# Fitting a minibinder to a bacterial SET domain protein

The surface we are covering belongs to a bacterial SET domain-containing protein. Part of it is a helix near the start of the chain, where greasy side chains sit among charged ones. The rest is a patchwork of loops, short helices and strand.

Here is the target: MKTMDEKILELLNREMKEDLPNVEIRRSGIGQFNDGLDVFTLKKFKKGEVVIKYKLTTLSKDQLAGLPKNEKQFTHKRNGVIYYYPDPERHVNRSVSPNVYPDFKQGADIALRDIEKGEELSIQADIKEDFL

And here is our starting binder, 66 residues long: MSPEEIAEIILSIAEKMKEHGLSAEEAKEILKENGLNIEKLREISKKNPKLYRPVTILQVYMALSR

Structure prediction before any mutation:
């Protein structure tokens, strides 16, 4: 019988696999940010390679109003458009020793170095999010 | 109904929305058939922290499905 956590991971990874087949969401080994989840690589990435391409969702005012309170922290407004911060990028934890850099102009997490298969991803702990 | 049974209903609805195109309106009807709605689920989740994640997932899916 699948646990509640296993069902949650299946939902999240099913959604991710459509667009990002070379990463997956697992239980984090480095932190409790993002409810104890993080993104792991399924292949080697070279320095400078795109690891995660963001899938930003635009929201109407009604959709924004329908979001749970804690999910509104993942939204931002730019030029009158409301954006919602995507999975799986939301699950990438923060670290003082990051292996990816969020390039908000490209809308992607970029490998800061060669990243081996099976590595847990992280971004710099003090990065301010500025999507678009 | 136990928190575990509620979670199973919630996650089943969420899966149907993602995999089978279940609409927000159909999700509301399934909740109603089980004596539930989003407002009641939020209240239940305050008393049952394990339900916070499943309720959040369902609310997000319903908000985004329009």
């Amino acid at each position: 019988m699948k646990t509640m956590d296993e069902k949650i991971l299946e939902l999240l990874n099913r959604e991710m696999k459509e667009d990002l087949p070379n990463v997956e969401i697992r239980r984090s080994g480095i932190g409790q940010f993002n409810d104890g989840l993080d993104v792991f690589t399924l292949k080697k990435f070279k320095k400078g390679e795109v690891v995660i391409k963001y899938k930003l969702t635009t929201l109407s005012k009604d959709q924004l109003a329908g979001l749970p309170k804690n999910e509104k922290q993942f939204t931002h407004k730019r030029n009158g458009v409301i954006y919602y911060y995507p999975d799986p990028e939301r699950h990438v934890n923060r670290s003082v020793s990051p292996n990816v850099y969020p390039d908000f102009k490209q809308g992607a997490d970029i490998a800061l170095r060669d990243i081996e298969k099976g590595e847990e991803l992280s971004i710099q702990a003090d990065i301010k999010e500025d999507f678009l | 109904m136990s928190p575990e049974e509620i979670a199973e209903i919630i996650l089943s609805i969420a899966e149907k929305m993602k995999e089978h195109g279940l609409s927000a309106e159909e999700a509301k009807e399934i909740l109603k058939e089980n004596g539930l709605n989003i407002e009641k689920l939020r209240e239940i989740s305050k008393k049952n922290p394990k339900l916070y994640r499943p309720v959040t997932i369902l609310q997000v899916y319903m908000a985004l499905s329009r």

The binder's first helix lies against the target's early helix, from Met4 to Glu15. Its fourth helix reaches the target's Asp35, Tyr84 and the stretch from Gln63 to Glu71. Every structure and binding effect we discuss is a model prediction, and experiments might tell a different story.

In each round, a script edits the incumbent, our best design so far, and we compare the two. Edits always name binder residues.

## Round 1: Asn48Met

Asn48Met is predicted to weaken binding sharply. The binder's Asn48 sits in a loop, without lasting contact with the target, yet the methionine variant cannot be placed reliably. Contacts don't explain this; perhaps the loop needs asparagine to hold its shape.

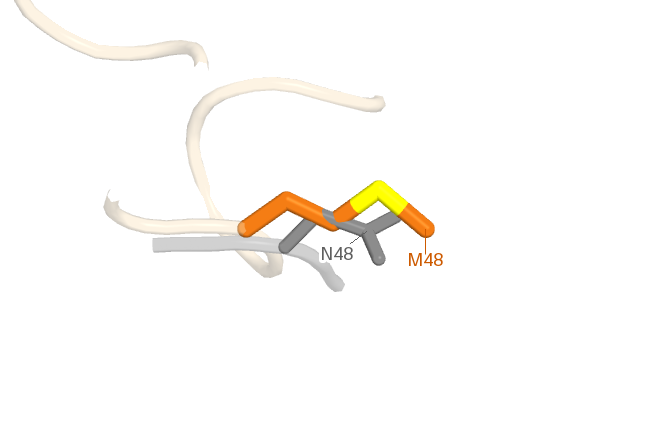
Asn48Met, with no target residue near enough to draw; in these close-ups old side chains are gray, new ones orange and target residues blue. The close-ups each come from a single predicted structure, whose polar contacts are dashed; the text follows the consensus of the predictions, so the two can differ.

## Round 2: Gln59Arg

With Gln59Arg, predicted binding is greatly reduced. The glutamine, on the binder's fourth helix, rests against the target's Pro68, and with arginine there is no dependable binding arrangement. A longer, charged side chain may be awkward beside that proline ring.

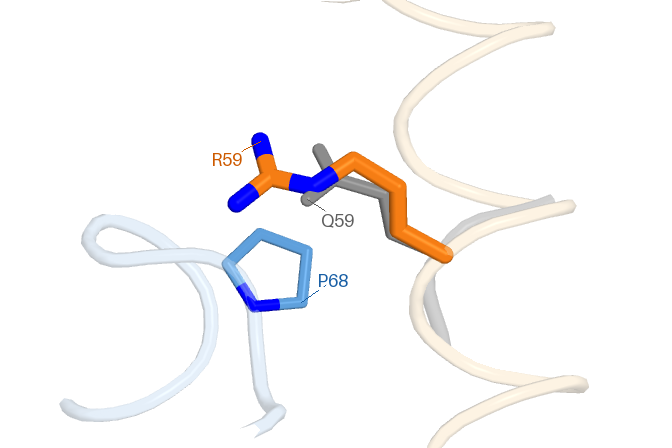
Gln59Arg beside the target's Pro68.

## Round 3: Glu19Gln/Tyr52Phe

Glu19Gln/Tyr52Phe is predicted to destabilize the complex, and the binder's position becomes uncertain. One edit neutralizes an acid lying against the target's Arg14. The other removes the hydroxyl from a tyrosine that hydrogen-bonds to the target's Asn70. Either polar loss could be responsible.

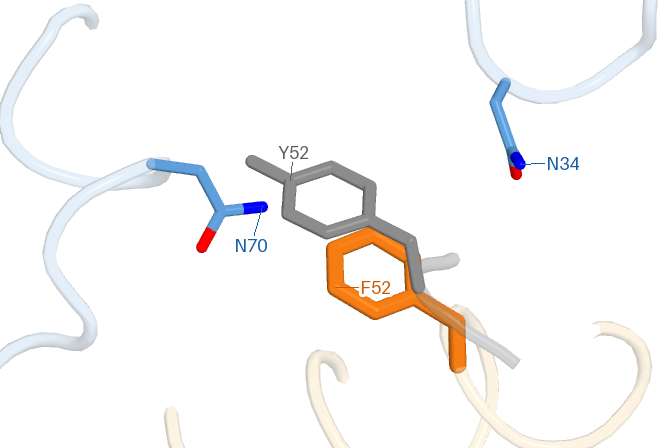
Tyr52Phe with the target's Asn34 and Asn70.

## Round 4: Thr56Ser/Ile57Lys

Thr56Ser/Ile57Lys is predicted to strengthen binding. On the fourth helix, Thr56 leans on the target's Glu71, while the smaller serine only brushes that area. Ile57 hardly reaches the target's Ile8, but lysine lies along the target's Leu11 and forms salt bridges with its Glu15 and Asp87. The binder's Lys18 also gains a bridge to the target's Glu18.

Lysine offers a greasy stem and a positive tip, which plausibly suits a leucine flanked by acids. We cannot separate the two edits, and both enter the new incumbent.

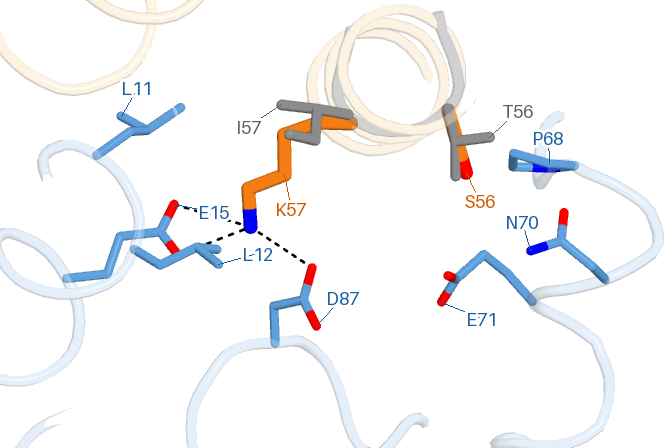
Thr56Ser/Ile57Lys among the target's Leu11, Glu15, Asn70, Glu71 and Asp87.

## Round 5: Gln59Leu/Ala63Gly

Predicted binding is much reduced by Gln59Leu/Ala63Gly, and no trustworthy placement emerges. In the incumbent, Gln59 meets the target's Pro68 and Ala63 sits against its Gly66. Glycine removes that small methyl contact and may loosen the helix, though this is also a second setback involving position 59.

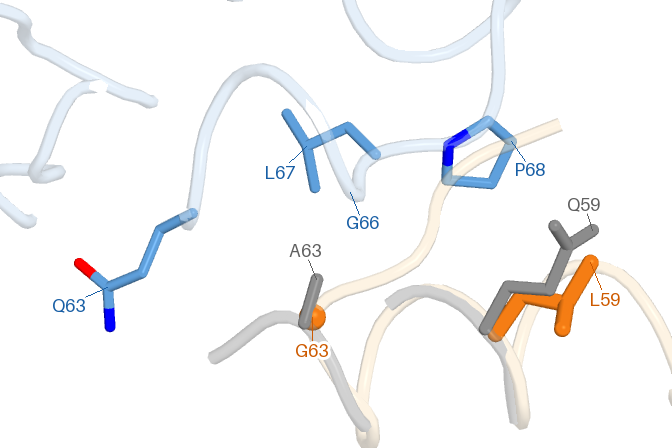
Gln59Leu/Ala63Gly laid onto the earlier design's pose, near the target's Gln63, Gly66, Leu67 and Pro68.

## Round 6: Ile44Leu/Ser56Thr/Lys57Ile/Ser65Gln

Ile44Leu/Ser56Thr/Lys57Ile/Ser65Gln is predicted to destabilize the complex severely, leaving its geometry unresolved. The binder's Ile44 and Ser65 have no regular target partners. The other two edits undo round 4, giving up the lysine's bridges to the target's Glu15 and Asp87. That is a likely cost, but probably not the whole story, since the starting design docks without them.

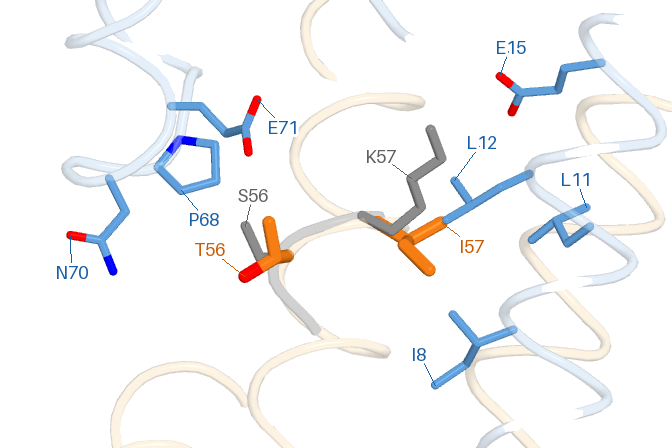
Ser56Thr/Lys57Ile with target residues including Leu11, Glu15, Asn70 and Glu71.

## Round 7: Glu15Gln/Arg53Leu/Ala63Gly/Leu64Met

Glu15Gln/Arg53Leu/Ala63Gly/Leu64Met is predicted to weaken binding greatly, with no reliable docking. The binder's Arg53 touches the target's Ile8 and pairs with its Asp35, a salt bridge leucine cannot make. The other edits alter a glancing contact with the target's Arg14 and closer ones at its Gly66, Gln63 and Tyr84. The blame could be shared.

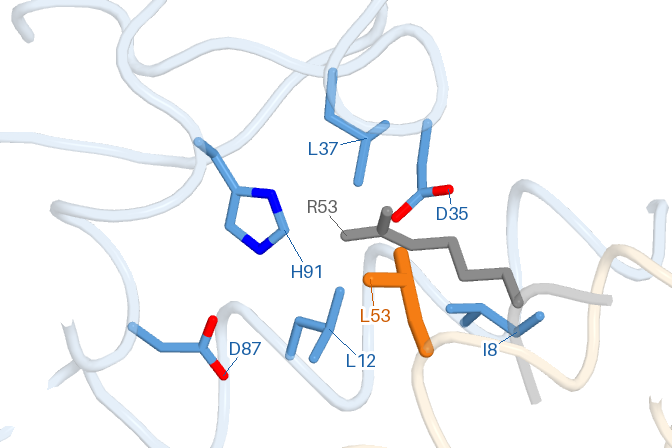
Arg53Leu with target residues including Ile8, Leu12 and Asp35.

## Round 8: Lys47Gly

Under Lys47Gly, predicted binding is strongly reduced. Neither residue at this loop position holds on to the target. Nearby, however, the binder's Leu51 and Pro54 lose the target's Met4, and Lys57 slides from the target's Leu11 to Leu12. A more flexible loop may unsettle the start of the fourth helix.

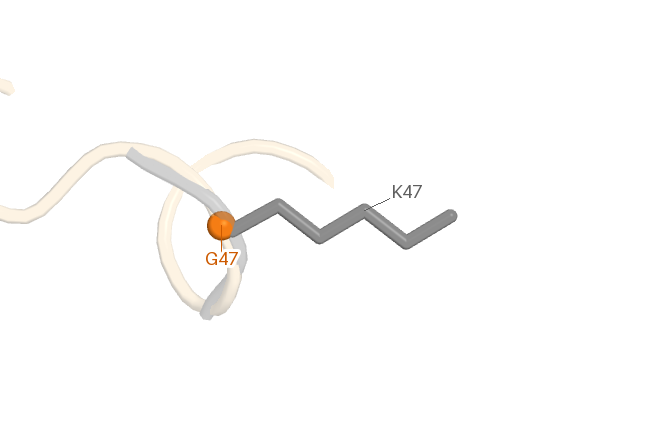
Lys47Gly, with no target residue close enough to show.

## Round 9: Ala14Ile

Ala14Ile is predicted to destabilize the complex. On the first helix, alanine only grazes the target's Leu11, and isoleucine makes fuller contact. The binder's Lys57 also picks up the target's Leu12, but Glu19 loses its packing against the target's Arg14, and Pro54 leaves the target's Met4. In this setting, the local gain seems to cost contacts elsewhere.

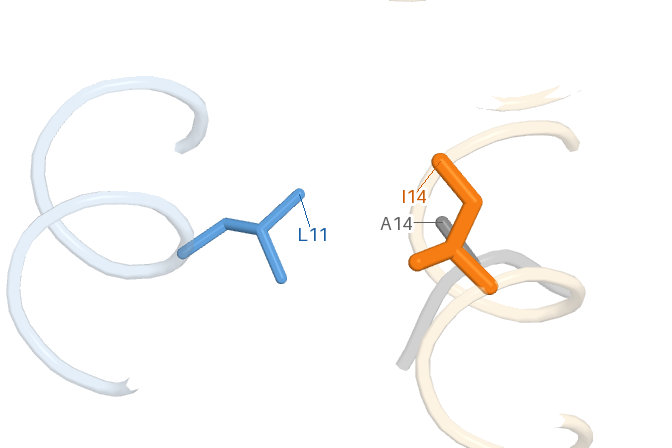
Ala14Ile facing the target's Leu11.

## Round 10: Ile44Gly/Lys50Leu

Ile44Gly/Lys50Leu is predicted to weaken binding. Position 44, on the third helix, stays clear of the target. At position 50, lysine touches the target's Met4, whereas leucine also reaches its Lys7, Ile8 and Leu11.

But the whole binder shifts. Its first helix loses contacts at Ala7, Glu8 and Leu11, although Glu4 takes over the bridge to the target's Lys7. The binder's Arg53 also comes near the target's like-charged Arg90. Either edit could drive this movement.

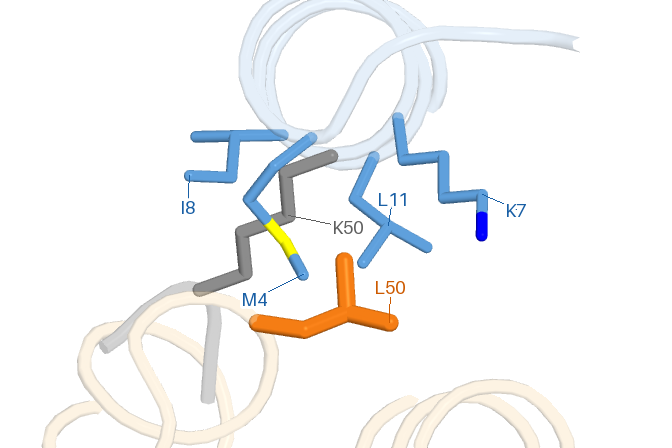
Lys50Leu, with the old binder laid onto the new pose, by the target's Met4, Lys7, Ile8 and Leu11.

## Round 11: Glu8Asp

Predicted binding is reduced with Glu8Asp. Both acids form a salt bridge to the target's Lys7, but the binder's Leu51 and Pro54 lose the target's Met4, and Lys18 no longer rests on the target's Glu15. Aspartate is shorter and less comfortable in a helix, so keeping the bridge may strain the surrounding fit.

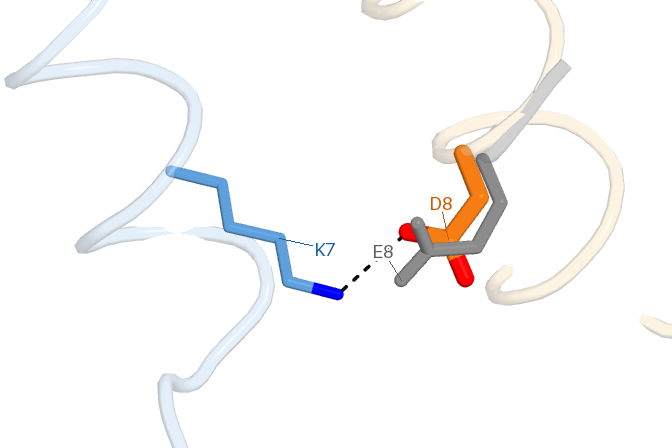
Glu8Asp next to the target's Lys7.

## Round 12: Ala7Ile

Ala7Ile is predicted to weaken binding. The alanine sits against the target's Met4, while isoleucine meets its Lys7 and Ile8 instead. The binder's Leu11 trades the target's Ile8 for the target's Leu11, and packing at the binder's Glu19 and Pro54 slips. Extra bulk here appears to nudge the helices out of register.

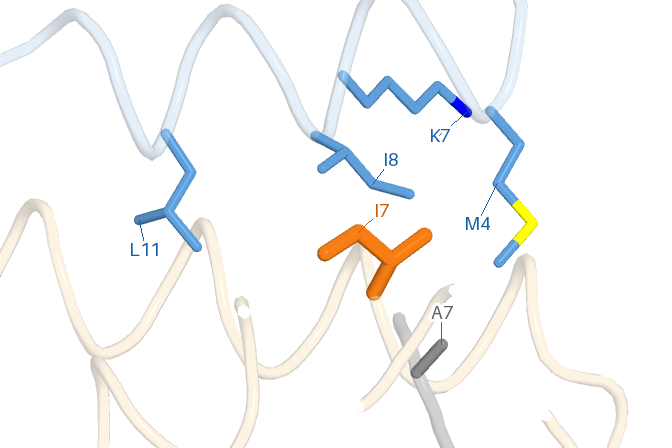
Ala7Ile with the target's Met4, Lys7, Ile8 and Leu11.

## Round 13: Glu15Arg/Glu19Asp/Pro54Lys/Ala63Asp

Glu15Arg/Glu19Asp/Pro54Lys/Ala63Asp is predicted to destabilize the complex badly, and the binder finds no convincing position. Near the target's Arg14, one acid turns positive and another, its salt-bridge partner, gets shorter. Charges also replace Pro54, against the target's Met4 and Ile8, and Ala63, against its Gly66. Repulsion and buried charge are both plausible causes.

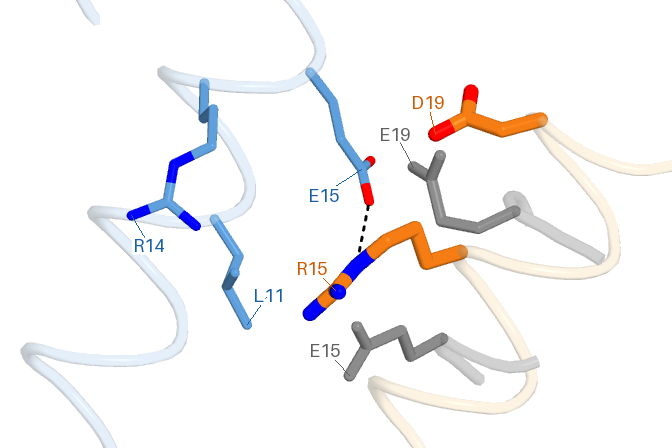
Glu15Arg/Glu19Asp near the target's Leu11, Arg14 and Glu15.

## Round 14: Lys18Asn/Lys50Leu/Tyr52Leu/Lys57His

With Lys18Asn/Lys50Leu/Tyr52Leu/Lys57His, predicted binding is heavily reduced and the docking is uncertain. The binder gives up the lysines that bridge to the target's Glu18, Glu15 and Asp87; asparagine and mostly neutral histidine are unlikely to substitute. Tyr52's hydrogen bond to the target's Asn70 goes too, and the side chain touching the target's Met4 changes. We cannot single out one edit.

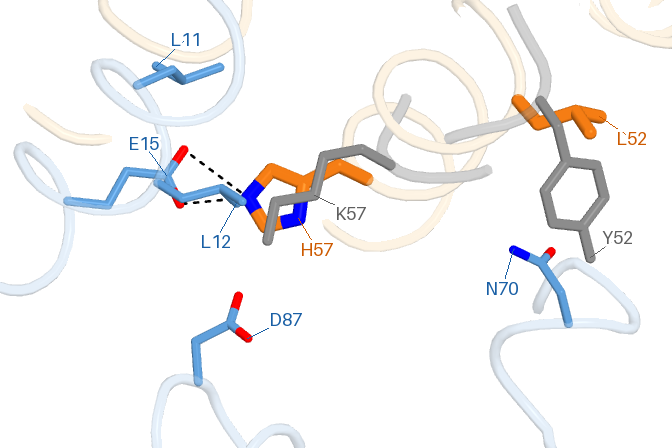
Tyr52Leu/Lys57His with target residues including Glu15, Asn70 and Asp87.

## Round 15: Leu11Ile/Ala14Ile/Lys50Leu/Pro54Leu

Leu11Ile/Ala14Ile/Lys50Leu/Pro54Leu is predicted to stabilize the complex. On the first helix, Ile11 keeps the target's Lys7 but releases Ile8, and Ile14 settles against the target's Leu11. On the fourth, position 50 moves from the target's Met4 to Asp5, and Leu54 keeps Ile8 while leaving Met4. Elsewhere, the binder's Glu4 picks up Met4, and Lys18 gains a bridge to the target's Glu15.

Remember that Ala14Ile loses on its own, and Lys50Leu appears in two losing sets. These side chains may fit only in combination, and all four join the incumbent.

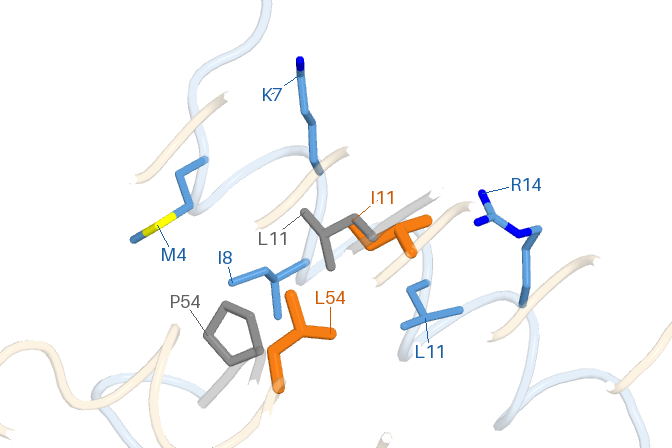
Leu11Ile/Pro54Leu with the target's Met4, Lys7, Ile8, Leu11 and Arg14.

## Round 16: Lys16Gly

Predicted binding is improved by Lys16Gly, so we keep it. Neither residue at this first-helix position engages the target. Elsewhere, the binder's Lys18, Leu50 and Ala63 gain contact with the target's Glu15, Leu9 and Leu67 respectively, while Leu51 loses the target's Met4. The effect looks indirect, and the contacts don't tell us how it arises.

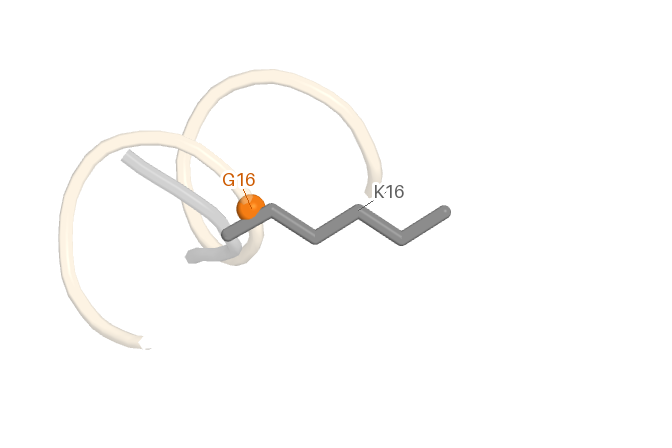
Lys16Gly, with no target residue within drawing range.

## What this target wants

The best design overall carries the edits of rounds 4, 15 and 16: MSPEEIAEIIISIIEGMKEHGLSAEEAKEILKENGLNIEKLREISKKNPLLYRLVSKLQVYMALSR

Its predicted binding is greatly improved over the start, and its interface is modelled with confidence.

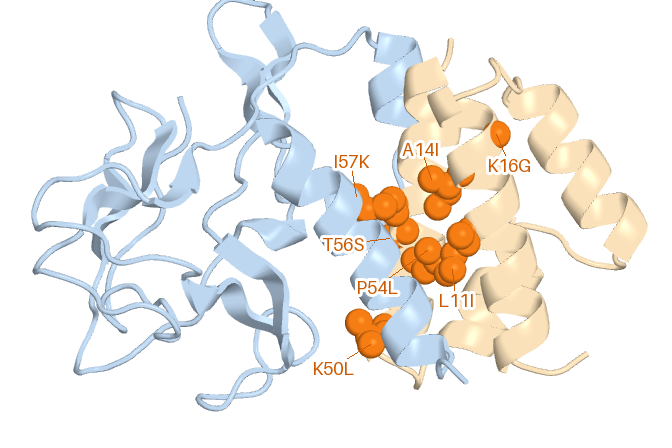
The final complex, with the target pale blue, the binder pale orange and side chains that differ from the start as orange spheres.

The predictions favor hydrophobic cover for the target's early helix: a small alanine at binder position 7 against Met4, and isoleucines at 11 and 14 with leucines at 50 and 54 over the target's Ile8, Leu9 and Leu11. The larger residues are supported only as a set.

Around that patch, they favor long, complementary charges. The binder's Glu8 and Glu15 pair with the target's Lys7 and Arg14, Lys18 with the target's Glu15 and Glu18, and Arg53 with its Asp35. In the final model, Lys57 bridges to the target's Glu15 and Glu89.

Along the rest of the fourth helix, the favored design has Tyr52 and a hydrogen-bonding Ser56 at the target's Asn70, and Gln59 and Val60 at its Pro68. The small Ala63 meets the target's Gly66, and Leu64 its Gln63.

The predictions argue against extra bulk at binder position 7, a shorter acid at 8, arginine at 59, and combinations that strip out salt bridges or replace Ala63. They also favor leaving the binder's Lys47 and Asn48 alone, even though that loop stays off the target.